# Minibinder mutations against a thioesterase domain-containing protein

The target is a thioesterase domain-containing protein from Actinomycetes.

Target sequence: MARHTYPCPLRWADMDAFGHVNNVVYLRYLEEARVDFIWRLAPGGGSDAFTGGVVVARHEISYLRPLVHRHAPVTIELWVSKIGAAYVTLDYEVKDEDAVYARASTTIVPYDLERGRPRRLTSEEEGFLAKYQENEPSGRDEQPEGAMAV

Starting binder sequence: SDEAYVEKARKSGNPDVRELARVYLELRDIVRQIARIRASGKNDKAARAEIAKLERQYRAAFDRSFALQDKNADDDAALDVWNPLMGMLFAL

This is the structural model for those sequences.
Amino acid sequence: MARHTYPCPLRWADMDAFGHVNNVVYLRYLEEARVDFIWRLAPGGGSDAFTGGVVVARHEISYLRPLVHRHAPVTIELWVSKIGAAYVTLDYEVKDEDAVYARASTTIVPYDLERGRPRRLTSEEEGFLAKYQENEPSGRDEQPEGAMAV
Amino acid sequence: SDEAYVEKARKSGNPDVRELARVYLELRDIVRQIARIRASGKNDKAARAEIAKLERQYRAAFDRSFALQDKNADDDAALDVWNPLMGMLFAL
Repeated sequence: MARHTYPCPLRWADMDAFGHVNNVVYLRYLEEARVDFIWRLAPGGGSDAFTGGVVVARHEISYLRPLVHRHAPVTIELWVSKIGAAYVTLDYEVKDEDAVYARASTTIVPYDLERGRPRRLTSEEEGFLAKYQENEPSGRDEQPEGAMAV
Repeated sequence: SDEAYVEKARKSGNPDVRELARVYLELRDIVRQIARIRASGKNDKAARAEIAKLERQYRAAFDRSFALQDKNADDDAALDVWNPLMGMLFAL
């Protein structure tokens, strides 16, 4: 199964007072990977398939290991864990050769911007997403909920 | 307009669409409770704990709406009521 890989640069300004990537900054990293996935890789000028935009309905993030600034980018792997009729769940790992620093899940809802409302996925969108789908659990432990950012 | 979508859903012949309307009302009540705590100016440990509890209840109720959408993929009324439900994300 294909996973999308995104090399994510680290900025020194992303560090918190303890010298590690601030938890809030991970959301920006995940967003960059998601935008890269949707805009660059969608088929047929796949930007047309998602041009109405998406709304993020839910995030779940487990912070597994502190990430410290370095020159080499960290890798974000992104794949599809669920394709619903009107939503998609994306799973992520933020990692390098040494560690997985975070695991995450984002649920997005496609929007019809002209009508200002949610819409169903098109068959083209479903077909694109299916290429990256892994239908089994990502290997993430369901416990503990307290490891996730609010 | 949000009231119009919810009122239509409450009258639906589809029990899942009626349940989506009930989810909206539950979320609205939770948002109002959080707003009251914040407006009171209280920010002690008890107030923060109550908000956290309400946020967990919000997440649980919101998550139920996804399963209902999956069961009703071909019913536009289900999608219509999801519009005000998505609007709740911005209220919190």

All structures here are computer models, and every effect on binding is predicted from them rather than measured.

## Round 1: aspartate 63 to alanine

With aspartate 63 changed to alanine, the variant is predicted to bind far more weakly than the starting design. Asp63, on binder helix 3, lies against the target's Arg58 and forms a salt bridge with it. Alanine has neither the charge nor the reach to do this, and the variant cannot be placed reliably on the target. The charge pair probably helps anchor the helix, and Asp63 stays.

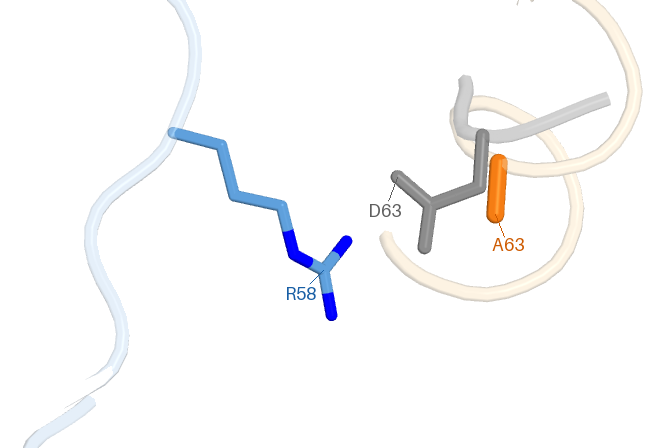
Aspartate 63 to alanine beside target Arg58, overlaid on the earlier pose, with the old side chain gray, the new one orange and target residues blue. Throughout, dashed lines are the polar contacts of just the one model drawn; a bond that most other predictions lack is treated as absent in the text.

## Round 2: phenylalanine 66 to leucine

Carrying phenylalanine 66 to leucine, the binder is now expected to bind the target more readily. Phe66, on helix 3, rests against target Tyr87 and Thr107, while leucine keeps only Tyr87. The binder's Phe62 picks up target Thr107 and Arg58, and binder Arg59 gains a salt bridge to target Glu60. Some packing is lost, between binder Asp63 and target Arg58 and between binder Trp82 and target Ala86. The smaller hydrophobic side chain may let its neighbors on the helix settle closer. Leu66 is carried forward.

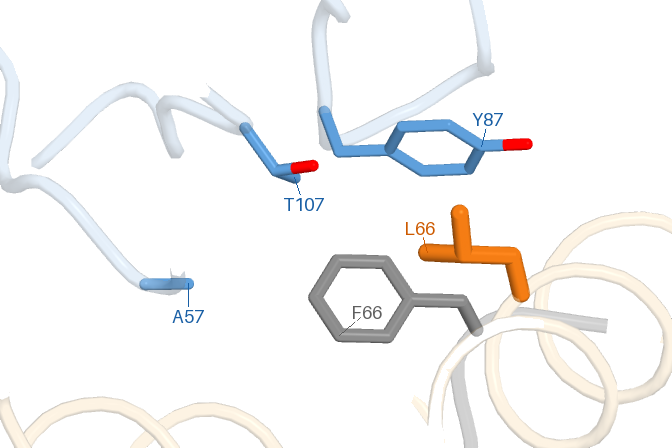
Phenylalanine 66 to leucine, with target Ala57, Tyr87 and Thr107.

## Round 3: aspartate 76 to leucine

Binding is modelled for aspartate 76 to leucine, which hurts it badly compared with the best design so far. Asp76, at the start of binder helix 4, forms a salt bridge with Arg120 in a target loop. Leucine is similar in shape but offers the arginine no charge, and no dependable binding pose emerges. This suggests that the charge is what matters here. Asp76 is kept.

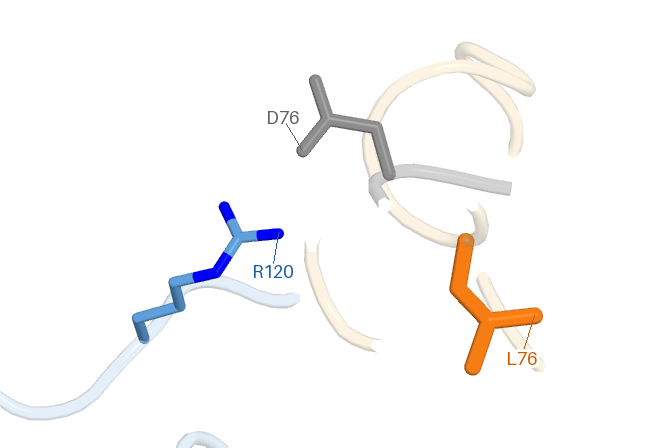
Aspartate 76 to leucine beside target Arg120, overlaid on the earlier pose.

## Round 4: leucine 79 to proline

In predicted binding, the leucine 79 to proline variant falls far below the best design so far. Leu79, on helix 4, nestles against the target loop at Pro118 and Arg119. With proline, the binder's position on the target becomes uncertain. Proline is shorter and lacks the backbone amide hydrogen that a helix relies on, so it could both remove the packing and distort helix 4. Leu79 stays.

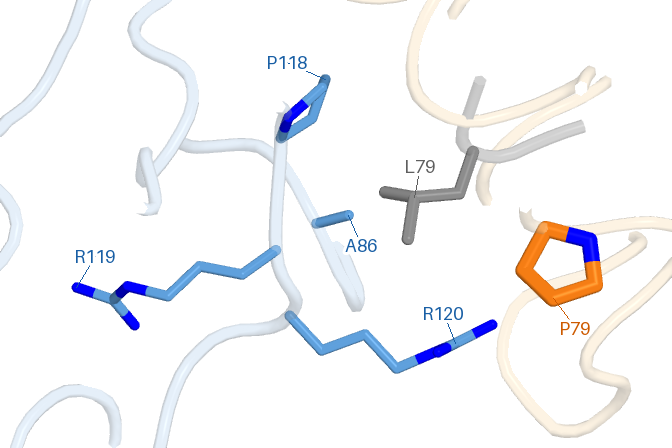
Leucine 79 to proline, overlaid on the earlier pose, with target Ala86, Pro118, Arg119 and Arg120.

## Round 5: leucine 79 to tyrosine

Set against the best design so far, the leucine 79 to tyrosine variant is computed to bind more weakly. Where leucine touches target Pro118 and Arg119, tyrosine lies against Ala86, Arg119 and Arg120 and hydrogen bonds to the target backbone from Pro118 to Arg120. Binder Tyr5, Asp70 and Trp82 also gain hydrogen bonds. However, binder Asn83 comes away from target Pro118, and binder Met86 from target Tyr111. The larger ring may disturb the fit farther along helix 4, and hydrogen bonds that replace bonds to water often add little. The mutation is dropped.

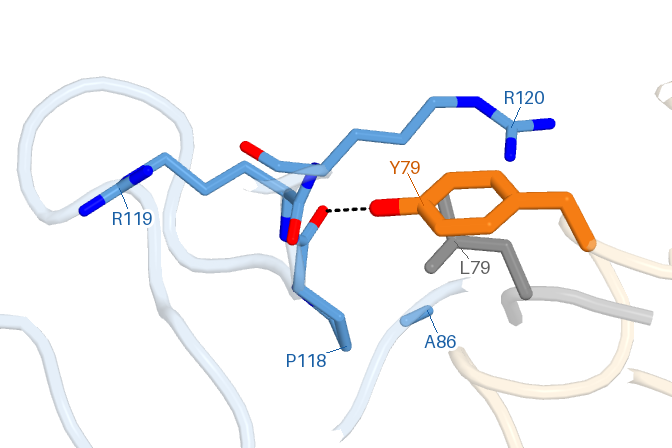
Leucine 79 to tyrosine, with target Ala86, Pro118, Arg119 and Arg120.

## Round 6: alanine 73 to leucine

After the change of alanine 73 to leucine, the binder is predicted to bind much less readily. Ala73 sits in the binder loop between helices 3 and 4 and makes a backbone hydrogen bond with target Arg120. The leucine variant has no trustworthy docked arrangement. Since that bond does not use the alanine side chain, a likely cause is that extra bulk crowds the junction or reshapes the loop. Ala73 is retained.

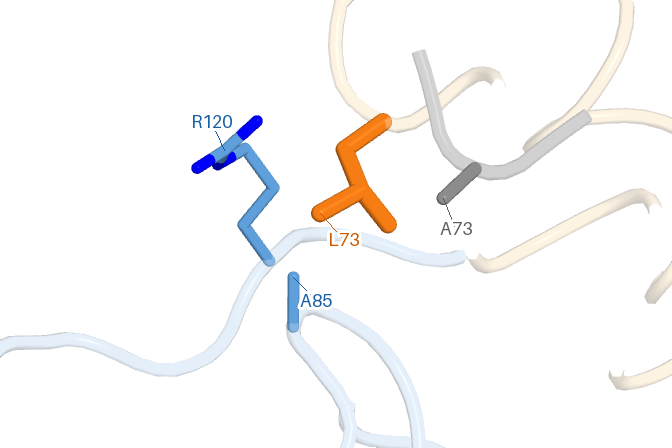
Alanine 73 to leucine, with target Ala85 and Arg120.

## Round 7: arginine 59 to asparagine

Binding is computed for arginine 59 to asparagine, which improves it over the best design so far. Arg59, on binder helix 3, lies against target Glu60 and forms a salt bridge with it. Asparagine gives up the bridge but still touches Glu60, and it adds hydrogen bonding with target Arg58, partly through backbone. A short, neutral amide appears to suit this target strand, and removing a positive charge near Arg58 may help too. Asn59 is carried forward with Leu66.

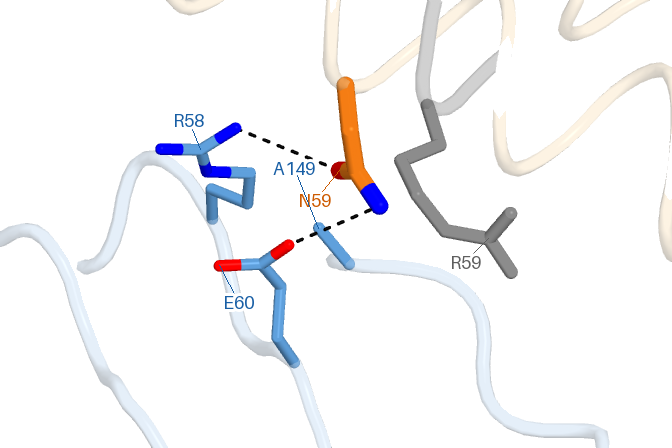
Arginine 59 to asparagine, with target Arg58, Glu60 and Ala149.

## Round 8: aspartate 63 to leucine

Compared with the best design so far, the aspartate 63 to leucine variant is expected to bind far more weakly. The salt bridge to target Arg58 disappears, and Leu63 only grazes Pro144 and Glu145 in the target's tail. Along helix 3, binder Phe62 loses target Ala57, and binder Asp70 loses its bonds to target Lys82 and Tyr87. New salt bridges from binder Asp74 and Asp76 to target Arg120 and Arg115, respectively, do not compensate. As with alanine, a nonpolar side chain seems unable to hold the helix in place. Asp63 stays.

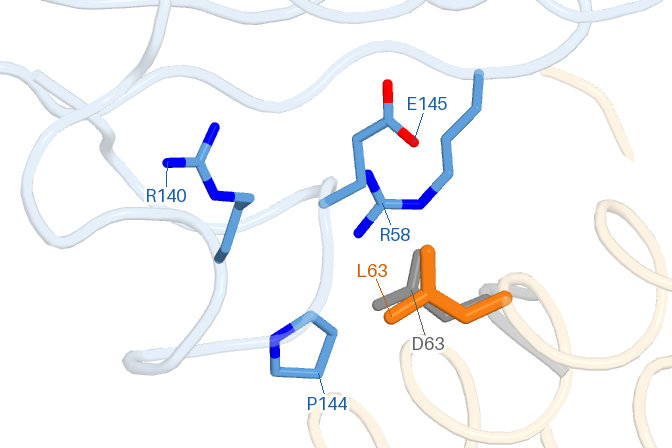
Aspartate 63 to leucine, with target Arg58, Arg140, Pro144 and Glu145.

## Round 9: glutamate 55 to glutamine

With glutamate 55 changed to glutamine, the binder is predicted to bind about as before. Glu55, on helix 3, touches Ala147 and Met148 near the end of the target chain. Glutamine stays against Met148 and hydrogen bonds to its backbone. Chain ends are often mobile, which may be why the new bond makes no clear difference. The best design so far keeps Glu55.

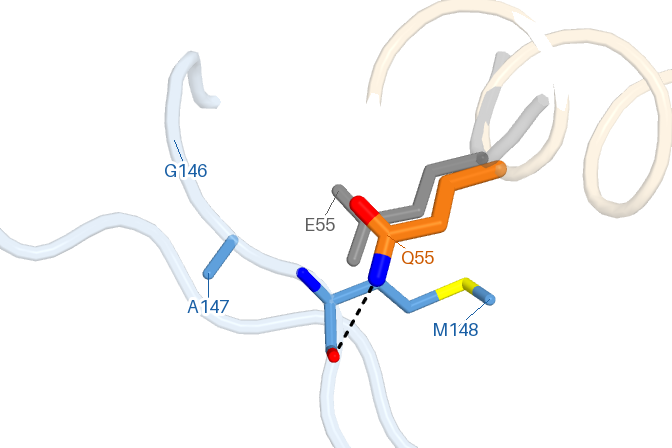
Glutamate 55 to glutamine, with target Gly146, Ala147 and Met148.

## Round 10: phenylalanine 62 to alanine

Binding is modelled for phenylalanine 62 to alanine, which harms it severely. The ring of Phe62 reaches from binder helix 3 across Ala57, Arg58 and Thr107 on the target's strands. A methyl group cannot cover that surface, and the alanine variant finds no convincing position on the target. The ring probably serves as a hydrophobic anchor, and it is kept.

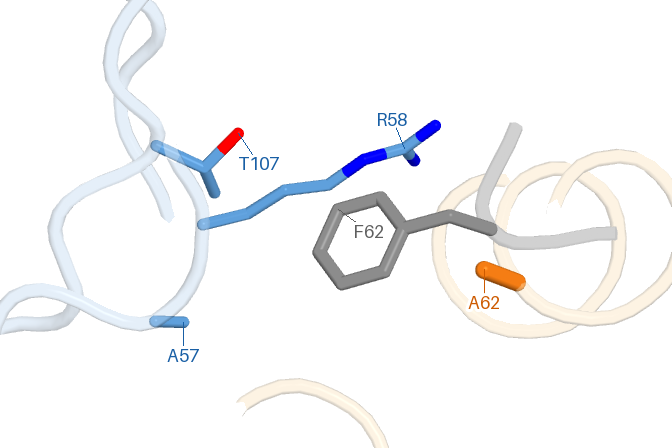
Phenylalanine 62 to alanine, with target Ala57, Arg58 and Thr107.

## Round 11: methionine 86 to aspartate

The methionine 86 to aspartate variant roughly matches the best design so far in predicted binding. Met86, on helix 4, sits against target Val55, Tyr111 and Pro118, whereas aspartate makes no lasting contact. The binder shifts, bringing its Pro84 onto target Val55 and Ala57 and its Tyr5 onto target Arg117, while its Trp82 and Asn83 lose packing. Placing a charge by a hydrophobic patch is usually costly, so the rearrangement may be offsetting a loss. Met86 stays.

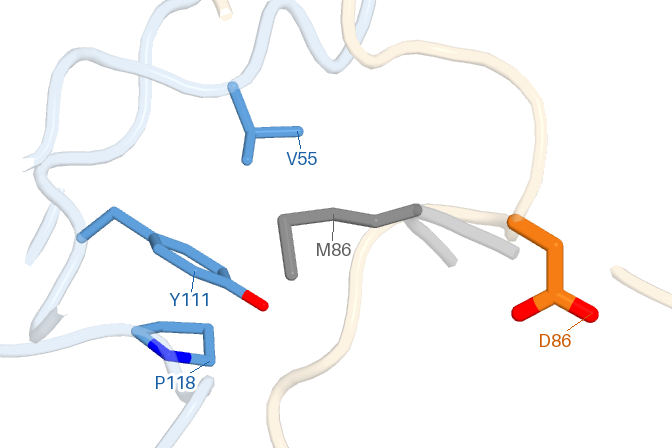
Methionine 86 to aspartate, with target Val55, Tyr111 and Pro118.

## Round 12: aspartate 75 to serine

The aspartate 75 to serine variant and the best design so far are computed to bind about equally. In this binder loop position, either residue only brushes target Arg120. Unlike its neighbor Asp76, Asp75 forms no salt bridge with the target, which may explain why its charge is dispensable. The mutation is not carried forward.

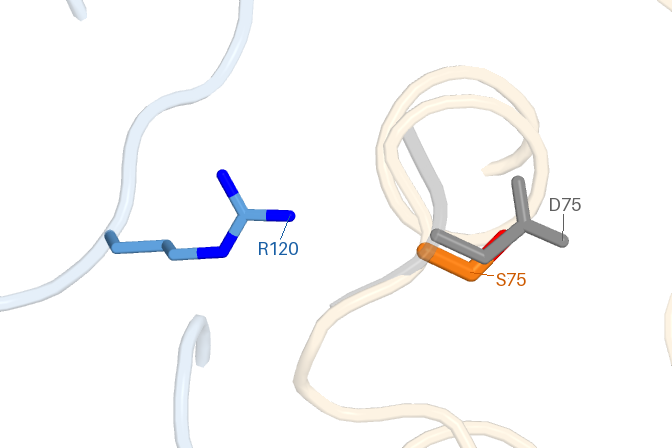
Aspartate 75 to serine, with target Arg120.

## Round 13: aspartate 63 to glutamate

Carrying aspartate 63 to glutamate, the binder is expected to bind less readily. Glutamate preserves the salt bridge to target Arg58, but binder Asp70 loses its bonds to target Lys82 and Tyr87, and binder Ala73 loses its backbone hydrogen bond with target Arg120. Binder Asp74 and Asp76 gain salt bridges to target Arg120 and Arg117, respectively. The extra methylene may nudge helix 3 out of position, while the retained charge could explain why the loss is milder than with alanine or leucine. Asp63 is kept.

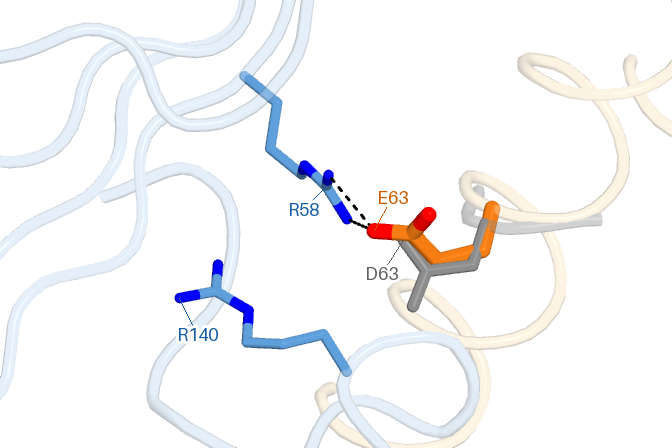
Aspartate 63 to glutamate, with target Arg58 and Arg140.

## Round 14: aspartate 63 to tryptophan

Binding is computed for aspartate 63 to tryptophan, which weakens it greatly. The indole lies against target Arg58, but the salt bridge is gone. Aromatic rings can pair well with arginine, yet here that contact appears to be a poor substitute for a short, negatively charged side chain. The best design so far is unchanged.

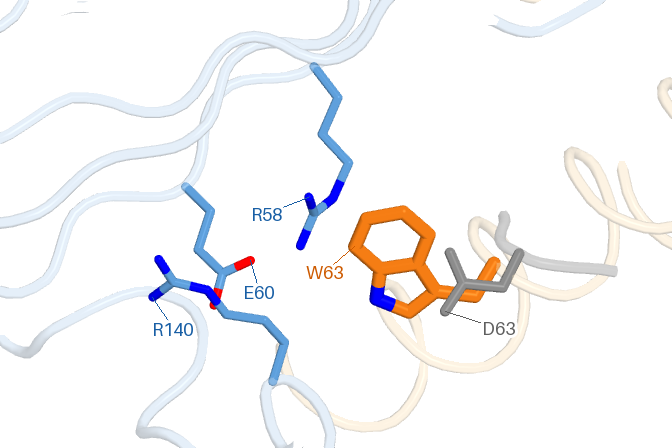
Aspartate 63 to tryptophan, with target Arg58, Glu60 and Arg140.

## Round 15: proline 84 to aspartate

In predicted binding, the proline 84 to aspartate variant far outperforms the best design so far. Pro84, within binder helix 4, has no consistent contact with the target, whereas aspartate forms a salt bridge with target Arg117. The binder also moves. Its Gln69 now touches target Ala86 and hydrogen bonds to the backbone of Ala85 and Ala86, while its Glu55 leaves target Met148 and its Leu79 leaves target Pro118 and Arg119.

An acid suits this arginine-rich target loop, and removing a proline may also make the helix more regular. This round cannot separate those effects from that of the new pose. Asp84 is carried forward with Asn59 and Leu66.

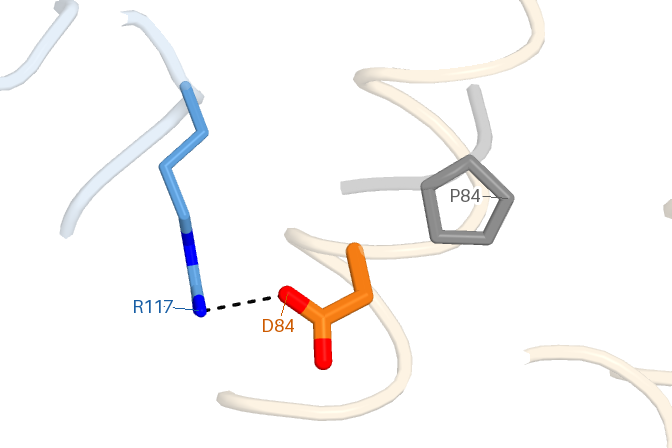
Proline 84 to aspartate beside target Arg117, with the earlier binder overlaid on the variant's pose.

## Round 16: leucine 79 to phenylalanine

Against the best design so far, the leucine 79 to phenylalanine variant is predicted to bind far more weakly. In the shifted pose, binder Leu79 rests against target Ala85 and Arg120. Phenylalanine keeps both and adds Ala86, so the contacts do not explain the drop. Taken with the tyrosine result, it suggests that a rigid aromatic ring fits between these target loops less well than leucine. Leu79 stays.

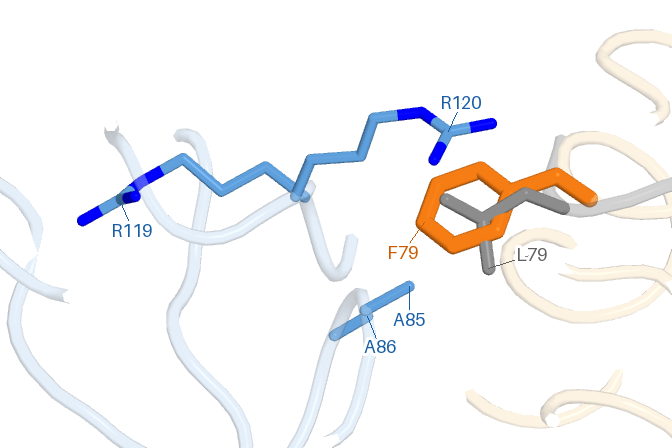
Leucine 79 to phenylalanine, with target Ala85, Ala86, Arg119 and Arg120.

## The final design

The best design overall comes from round 15 and combines arginine 59 to asparagine, phenylalanine 66 to leucine and proline 84 to aspartate. It is predicted to bind far better than the starting design, and its interface is modelled with confidence.

Final binder sequence: SDEAYVEKARKSGNPDVRELARVYLELRDIVRQIARIRASGKNDKAARAEIAKLERQYNAAFDRSLALQDKNADDDAALDVWNDLMGMLFAL

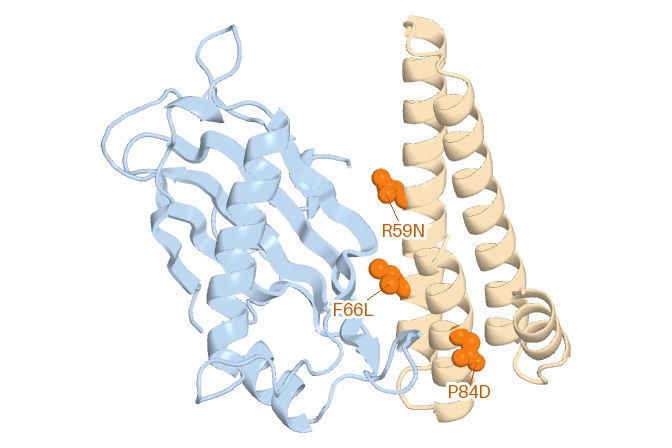
The whole final complex, with the target pale blue, the binder pale orange and the side chains that differ from the start as orange spheres.

## What this target wants from a binder

The predictions favor acidic side chains placed to meet the target's arginines: binder Asp63 with Arg58, Asp76 with Arg120, and Asp84 with Arg117. At position 63, length appears to matter as well as charge, since even glutamate falls short. Nearby, at binder position 59, a neutral asparagine that hydrogen bonds with target Arg58 is preferred to arginine.

They also favor hydrophobic side chains sized to their sites. The binder does best with phenylalanine at 62 over the target's strands, leucine at 66 against target Tyr87, leucine at 79 between the target loops, and a small alanine at 73. In the final model, binder Gln69 and Asp70 add polar contacts, and binder Trp82 and Phe90 cover the area around target Val109, though none of these is tested by mutation.

The changes to avoid, by these predictions, are removing the charge at binder position 63 or 76, cutting Phe62 back to alanine, adding bulk at 73, and putting proline or an aromatic ring at 79. The substitutions tried at 55, 75 and 86 make little predicted difference, although the last alters the pose. Added contacts alone are a poor guide, because several variants gain them and still lose predicted affinity.